Designing an antibody against an Acidobacteriota metalloprotease

The target is a metalloprotease from an Acidobacteriota bacterium: MHIAFQRTGGFAGMRTGCEINTENLSPEEATQVAAWVDAANFFSLPEVSRSGGADQFQYKISIEKDGRKHTVETDERATPASLSPLVKWLMAAARRSASG

The starting antibody Fv, numbered sequentially along each chain, is: VH: QVQLQESGPGLVKPSETLSLTCSVSGASLGPPNYIWIRQPAGKGLEWIGRFDLQGFADYNPSLRSRVTMSVDTSKNQFSLKLTSVTAADTAVYYCAREVYDEDDETFDSYWGQGTLVTVSS VL: DIQMTQSPATLSASVGDRVSITCRASQSIGSNLAWYQQKPGKAPKLLIYKASTLQSGVPSRFSGSGSGSEFTLTISSLQPDDFAIYYCQQLYGFTSTFGQGTKVEIK

Backbone model:
């Protein structure tokens, strides 16, 4: 399973993101990520969900699994609660690759 | 300490391409934004564009058709190209590095000293 | 494209004066604004970011206020070192813009 994640809307146009291949994760992490994707029912989520308003982060998540690809664009307030654990993990992964 | 230095030709002929390089010392080219700004003599600052290491570039709409930015991480350098220049492109060109640390909520910007580029026959 | 309009263009003042410079955005930018000081022949120096946060090493006589679309830089007691050109910059969108500048000069 391949995941591309990006957060935008930060101060000074800062973009934070990562690309994850679950084949490169530990078995424990790969299982957890797959469970979050399933719990969110990710491939059935709307492609675009926006609450509007200034001063909030925007998220773009693309997942490719078993030849199927789906992309979800959302902002902080419009992010489904079932997707929040995956977003939090992806943000942590993106920050690890971005910090020096 | 972080230092930025612009380099390139000080004189460029009309219709040619202006090319500048910014060398960064005291930090790797990590996740910060890399910026070009210019200032014609006696005029205000004009933001040219931003590049990041995730591969996104954003350009001033008035210059977008003529501007390209690039990075060479092995040399710790980033570059500006501006095509089809005219006398209106004569300015001091600055490179800058913008850093925002979300954990500390701190922002800083590091500017080069600037380099004058004159467009003249 | 977000336009930034500064006023006044030139401000004549004496040492010890309280001065204010305003900056207006063509749309809401939240608190995504920085203020810069520029002296002749020098690169701009960051004074304030996030509209009101004073940069380390900048004198406390400088302050910033505002949010949304209107912002103010205030110098509480003007010093000889403060005669310079001041710029606001929006840092909200994918592109950035500077105001046209405000020159603070000796009255």
């Amino acid at each position: 399973m391949h995941i591309a994640f990006q957060r935008t809307g930060g101060f000074a146009g800062m973009r934070t993101g990562c690309e994850i291949n679950t084949e490169n994760l530990s078995p424990e992490e790969a299982t957890q990520v797959a469970a979050w994707v399933d719990a969110a029912n990710f491939f059935s989520l709307p492609e675009v969900s926006r609450s509007g308003g200034a001063d909030q982060f925007q998220y773009k998540i693309s997942i490719e699994k078993d030849g199927r690809k789906h992309t979800v664009e959302t902002d902080e307030r419009a992010t489904p609660a079932s997707l929040s654990p995956l977003v939090k993990w992806l943000m942590a992964a993106a920050r690890r690759s971005a910090s020096g | 300490q972080v230092q930025l230095q612009e380099s390139g030709p000080g004189l460029v002929k009309p219709s040619e391409t202006l090319s500048l390089t910014c060398s960064v010392s005291g930090a790797s080219l990590g996740p910060p934004n890399y910026i070009w700004i210019r200032q014609p003599a006696g005029k205000g600052l004009e933001w040219i564009g931003r590049f990041d290491l995730q591969g996104f570039a954003d350009y001033n709409p008035s210059l977008r058709s003529r501007v390209t930015m690039s990075v060479d991480t092995s040399k710790n350098q980033f570059s500006l190209k501006l095509t089809s220049v005219t006398a209106a492109d004569t300015a001091v060109y600055y490179c800058a590095r913008e850093v925002y640390d979300e954990d500390d909520e701190t922002f800083d910007s590091y500017w080069g000293q600037g380099t004058l580029v004159t467009v003249s026959s | 494209d977000i336009q930034m309009t500064q006023s006044p263009a030139t401000l004549s003042a004496s040492v010890g004066d309280r001065v204010s410079i305003t900056c207006r955005a063509s749309q809401s930018i939240g608190s995504n604004l920085a203020w810069y000081q520029q002296k002749p022949g020098k690169a701009p120096k960051l004074l304030i970011y996030k509209a009101s946060t004073l940069q380390s090493g900048v004198p406390s006589r400088f302050s910033g206020s505002g949010s949304g679309s209107e912002f103010t830089l205030t110098i509480s007691s003007l010093q000889p070192d403060d005669f310079a050109i001041y710029y606001c910059q929006q840092l909200y969108g994918f592109t950035s813009t500077f105001g046209q500048g405000t020159k603070v000069e000796i009255k």

All structures and binding outcomes here are computed predictions, and none has been checked by experiment.

What does heavy-chain V99K do to the starting design? It comes out ahead in the prediction and becomes the current lead. The starting antibody cannot be placed reliably on the target, whereas this one can, with the new CDR-H3 lysine just grazing target M14. So faint a contact hardly explains the gain, and the replacement may act indirectly, through the shape of the loop.

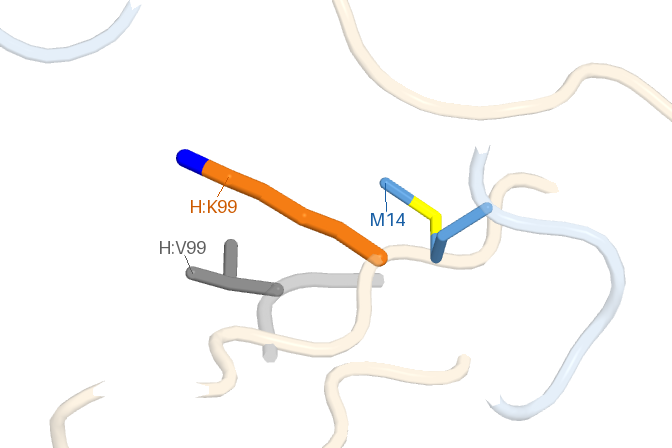
Heavy-chain V99K is shown near target M14, with the old side chain in gray, the new one in orange and the target in blue. Throughout, dashed lines are the polar contacts of just the one model drawn; the text follows the consensus of the predictions, so the two can differ.

How does light-chain S31N compare with the current lead? It ranks about level and is not kept. The CDR-L1 serine only brushes target F11 and D55, and asparagine brushes D55 alone. Elsewhere, light-chain Y92 gains a hydrogen bond to the backbone of target D55, while heavy-chain E102 stops resting against target F57, changes that may offset each other.

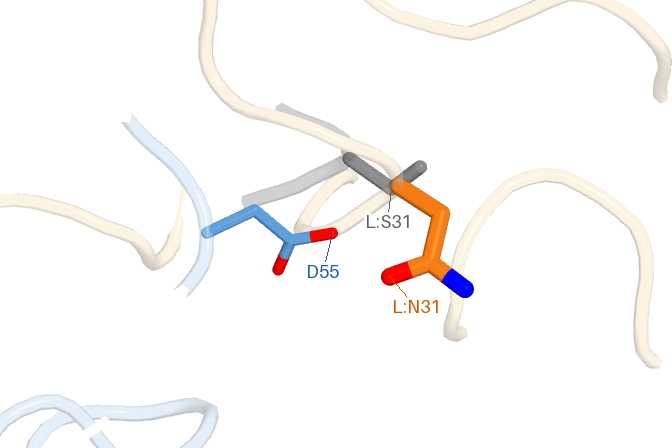
Light-chain S31N is shown beside target D55.

What follows when heavy-chain E102K reverses a charge in CDR-H3? The design ranks lower. The glutamate forms salt bridges with target R7 and R95 and lies against target F57, but with lysine the antibody has no dependable placement. A positive side chain facing two arginines probably turns attraction into repulsion, and the lead keeps its glutamate.

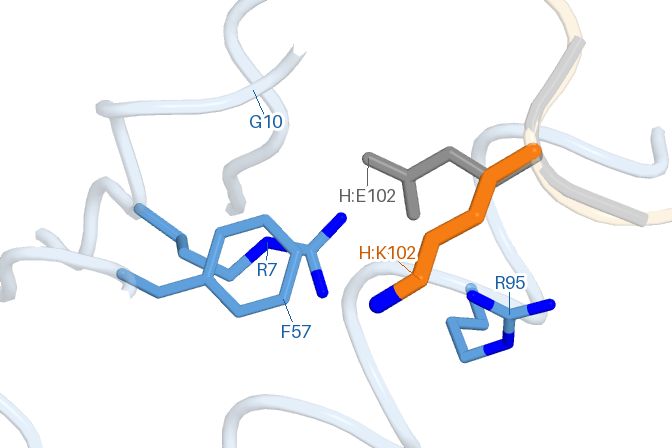
Heavy-chain E102K is overlaid on the earlier pose, with target R7, G10, F57 and R95.

How do two methionines fare, in heavy-chain Y100M/light-chain L91M? The pair is predicted to be damaging and is dropped. Both original residues press against target F11, and the leucine also meets target A12 and shares a backbone hydrogen bond with it. No convincing complex remains after the change. Flexible methionines may cradle the phenyl ring less well, though either replacement could be responsible.

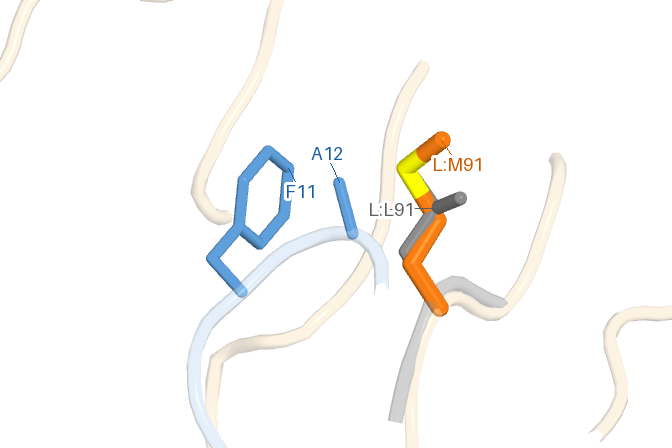
Light-chain L91M is overlaid on the earlier pose, with target F11 and A12.

What is the effect of heavy-chain F56Q in CDR-H2? It is predicted to be tolerated, with no real gain, so the lead stands. Phenylalanine lies against target Q6 and R15, and glutamine keeps only the R15 contact. Meanwhile, target G13 gains hydrogen bonds to its backbone from heavy-chain R50 and light-chain G93, along with contact from light-chain F94, which may make up for the missing ring.

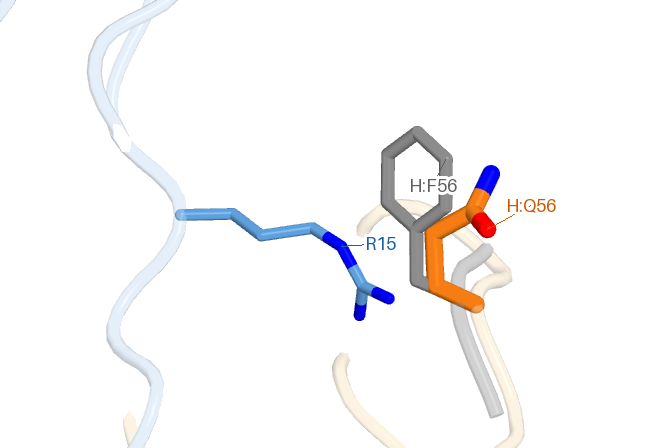
Heavy-chain F56Q is shown with target R15, the old binder overlaid on the new pose.

Where does the combination heavy-chain F56Q/Y100A land? It comes out behind in the prediction and is set aside. In the lead, these rings contact target Q6 and R15 and target F11, respectively, and without them the binding arrangement is uncertain. Since F56Q alone is tolerated, Y100A is the likely cause, at least in this pairing. Alanine is presumably too small to cover target F11 as tyrosine does.

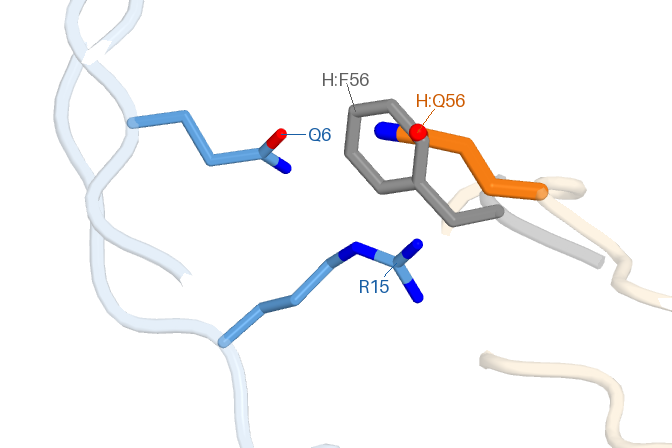
Heavy-chain F56Q is overlaid on the earlier pose, with target Q6 and R15.

What does proline do in CDR-L1, as light-chain S28P? The ranking is essentially unchanged, and the lead retains serine. Either residue only skims target A54, so there seems to be little contact here for proline to disturb, and it adds none.

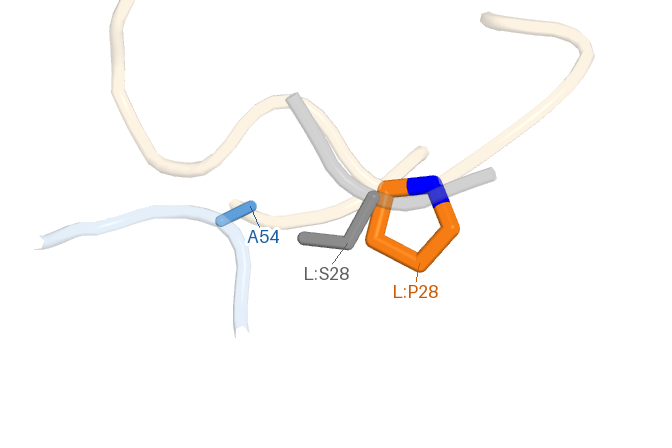
Light-chain S28P is shown beside target A54.

What happens when heavy-chain R50P/E98V removes two charges? This design ranks lower and is discarded. The CDR-H2 arginine sits close to the like charge of target R15, and the CDR-H3 glutamate lightly touches target A12 and M14. Any relief from repulsion goes unrewarded, as the antibody no longer settles into a credible position. Proline may distort the backbone, or the glutamate may support its loop, but the two effects cannot be separated.

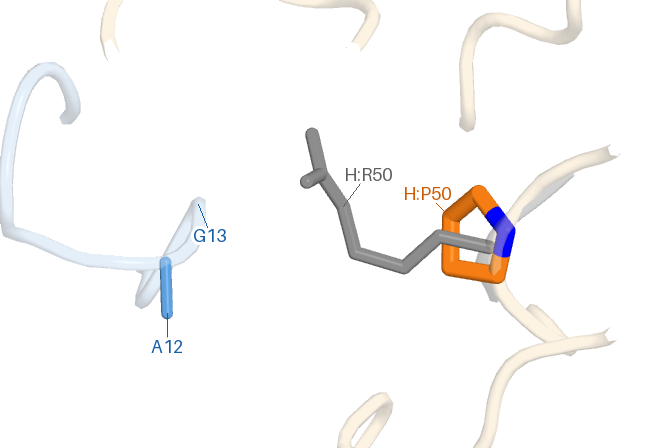
Heavy-chain R50P is overlaid on the earlier pose, with target A12 and G13.

How does light-chain S31K/Y49L perform? It falls behind in the prediction, leaving the lead as it is. The serine makes only glancing contact with target F11 and D55, while the framework tyrosine sits against F11. The altered antibody cannot be positioned with confidence. Losing an aromatic neighbour of target F11 is a plausible reason, although the added lysine could also contribute.

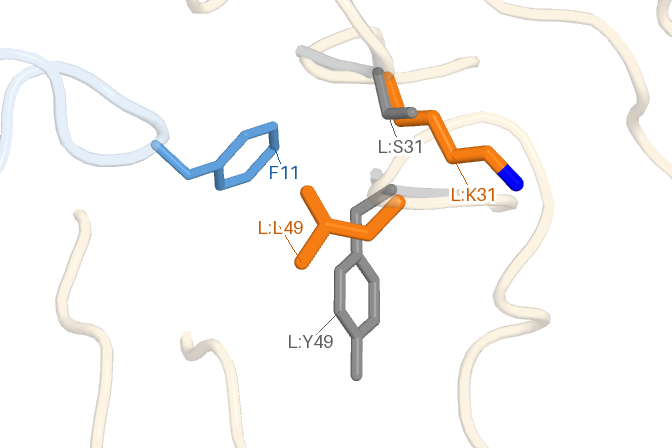
Light-chain S31K/Y49L is overlaid on the earlier pose, with target F11.

What comes of shortening a CDR-L3 side chain with light-chain Y92A? The replacement is predicted to be advantageous, and it joins heavy-chain V99K in the current lead. Tyrosine rests against target A54, which alanine scarcely reaches. Light-chain S28 gains a hydrogen bond to target D55, while heavy-chain Q54 loses one to the backbone of target R15 and heavy-chain E102 loses its contact with target F57. Removing the ring may let the target loop carrying D55 settle closer to CDR-L1, but these mixed changes do not fully explain the gain.

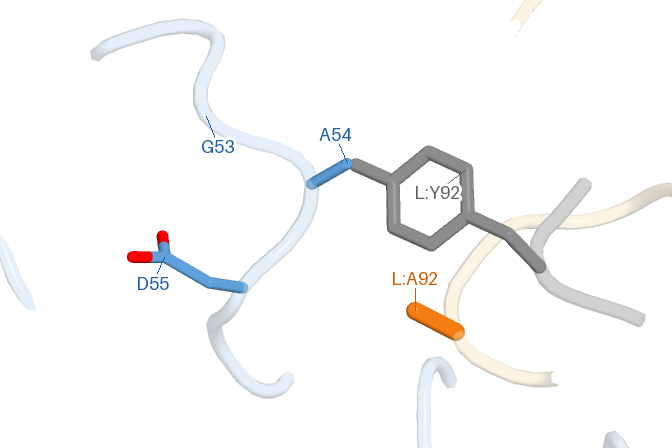
Light-chain Y92A is shown with target G53, A54 and D55.

How does the lead respond to light-chain Y49F? The design comes out even in the prediction and is not carried forward. Phenylalanine sits against target F11 just as tyrosine does, which suggests that the ring supplies this contact and the hydroxyl matters little.

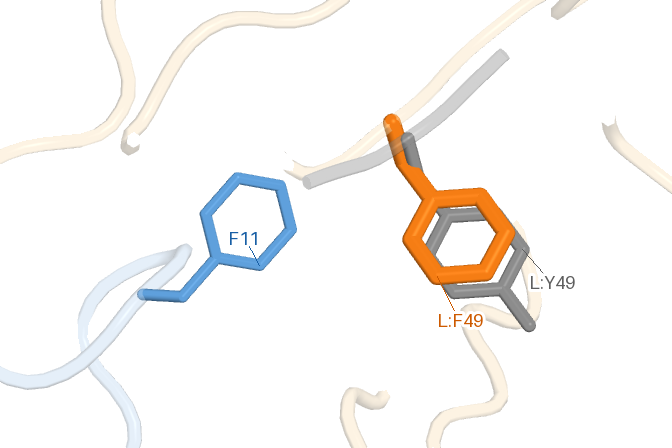
Light-chain Y49F is shown beside target F11.

What does adding a methyl group through light-chain G30A do? It is predicted to be tolerated, and the lead keeps glycine. This CDR-L1 position goes from a marginal touch to closer contact with target D55, yet the ranking hardly moves. A methyl group probably has little to offer a charged carboxylate.

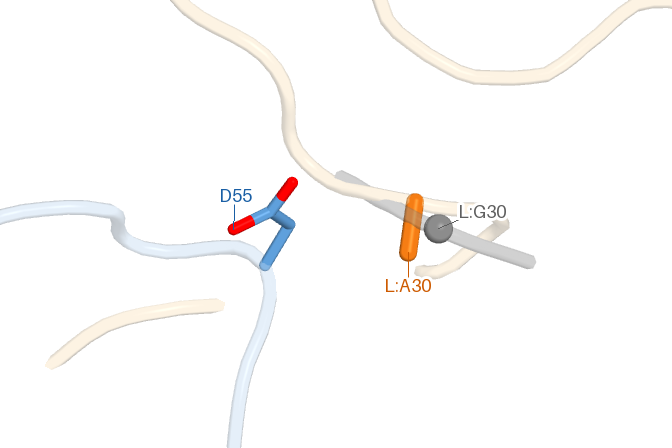
Light-chain G30A is shown beside target D55.

How does a longer amide in CDR-H1, heavy-chain N33Q, compare? It ranks lower, so asparagine stays. Asparagine hydrogen bonds to the backbone of target A12 and G13. Glutamine keeps the bond to G13 and leans on target M14, but gives up the bond to A12. Its extra methylene seems to spoil the fit to the backbone, at a cost the new contact does not repay.

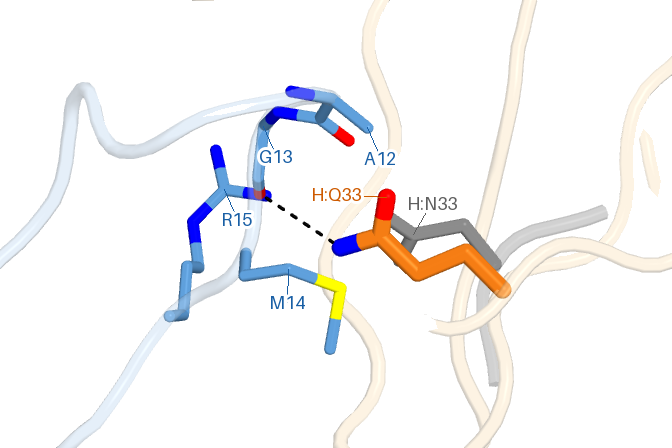
Heavy-chain N33Q is shown with target A12, G13, M14 and R15.

What happens when light-chain S28R/F94E introduces two charges? The design ranks higher, and both replacements enter the current lead. Serine touches and hydrogen bonds to target D55, whereas arginine forms a salt bridge with it. In CDR-L3, phenylalanine only grazes target T8 and Q58, and glutamate makes no lasting target contact. The charge pair is an appealing explanation, but replacing a little-used hydrophobic ring may also help, and neither replacement is tested alone.

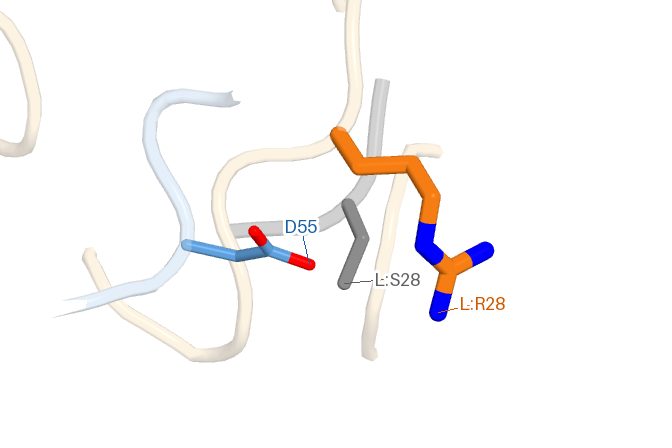
Light-chain S28R is shown beside target D55.

Where does light-chain R28K/N32Y stand? It comes out behind in the prediction and is not adopted. Lysine preserves the positive charge but loses the salt bridge to target D55, merely brushing target A54. Asparagine lies against target F11, and tyrosine extends that contact to target G10. The lost bridge may outweigh the added contact, though it is unclear whether the shorter lysine or the bulkier tyrosine is responsible.

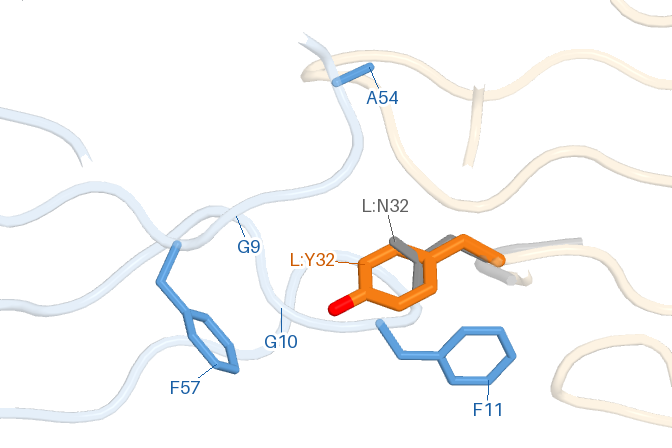
Light-chain N32Y is shown with target G9, G10, F11, A54 and F57.

The best design overall combines heavy-chain V99K with light-chain S28R/Y92A/F94E. It ranks far higher than the start, and its interface is predicted with moderate confidence.

Its sequence is: VH: QVQLQESGPGLVKPSETLSLTCSVSGASLGPPNYIWIRQPAGKGLEWIGRFDLQGFADYNPSLRSRVTMSVDTSKNQFSLKLTSVTAADTAVYYCAREKYDEDDETFDSYWGQGTLVTVSS VL: DIQMTQSPATLSASVGDRVSITCRASQRIGSNLAWYQQKPGKAPKLLIYKASTLQSGVPSRFSGSGSGSEFTLTISSLQPDDFAIYYCQQLAGETSTFGQGTKVEIK

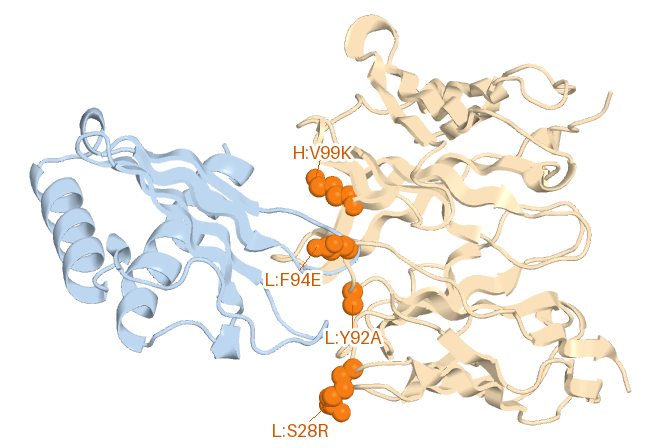
The whole final complex shows the target in pale blue and the binder in pale orange, with side chains that differ from the start as orange spheres.

The predictions favor a binder that surrounds target F11 and A12 with mostly aromatic and hydrophobic side chains. Heavy-chain Y100 and F107 and light-chain N32, Y49, K50 and L91 form this pocket. Phenylalanine serves as well as tyrosine at light-chain position 49, while designs that remove the ring there or at heavy-chain position 100 rank lower, although each carries a second replacement. Beside the pocket, the backbone of target A12 and G13 is better matched by the short amide of heavy-chain N33 than by glutamine.

Around this core, the predictions favor complementary charges: heavy-chain E102 with target R7, heavy-chain D58 with target R15, and light-chain R28 with target D55. They also prefer small alanine to tyrosine at light-chain position 92, against target A54, and lysine to valine at heavy-chain position 99, for reasons the contacts leave open. They argue against a positive charge at heavy-chain position 102, against thinning the pocket around target F11, and against the combinations heavy-chain R50P/E98V and light-chain R28K/N32Y.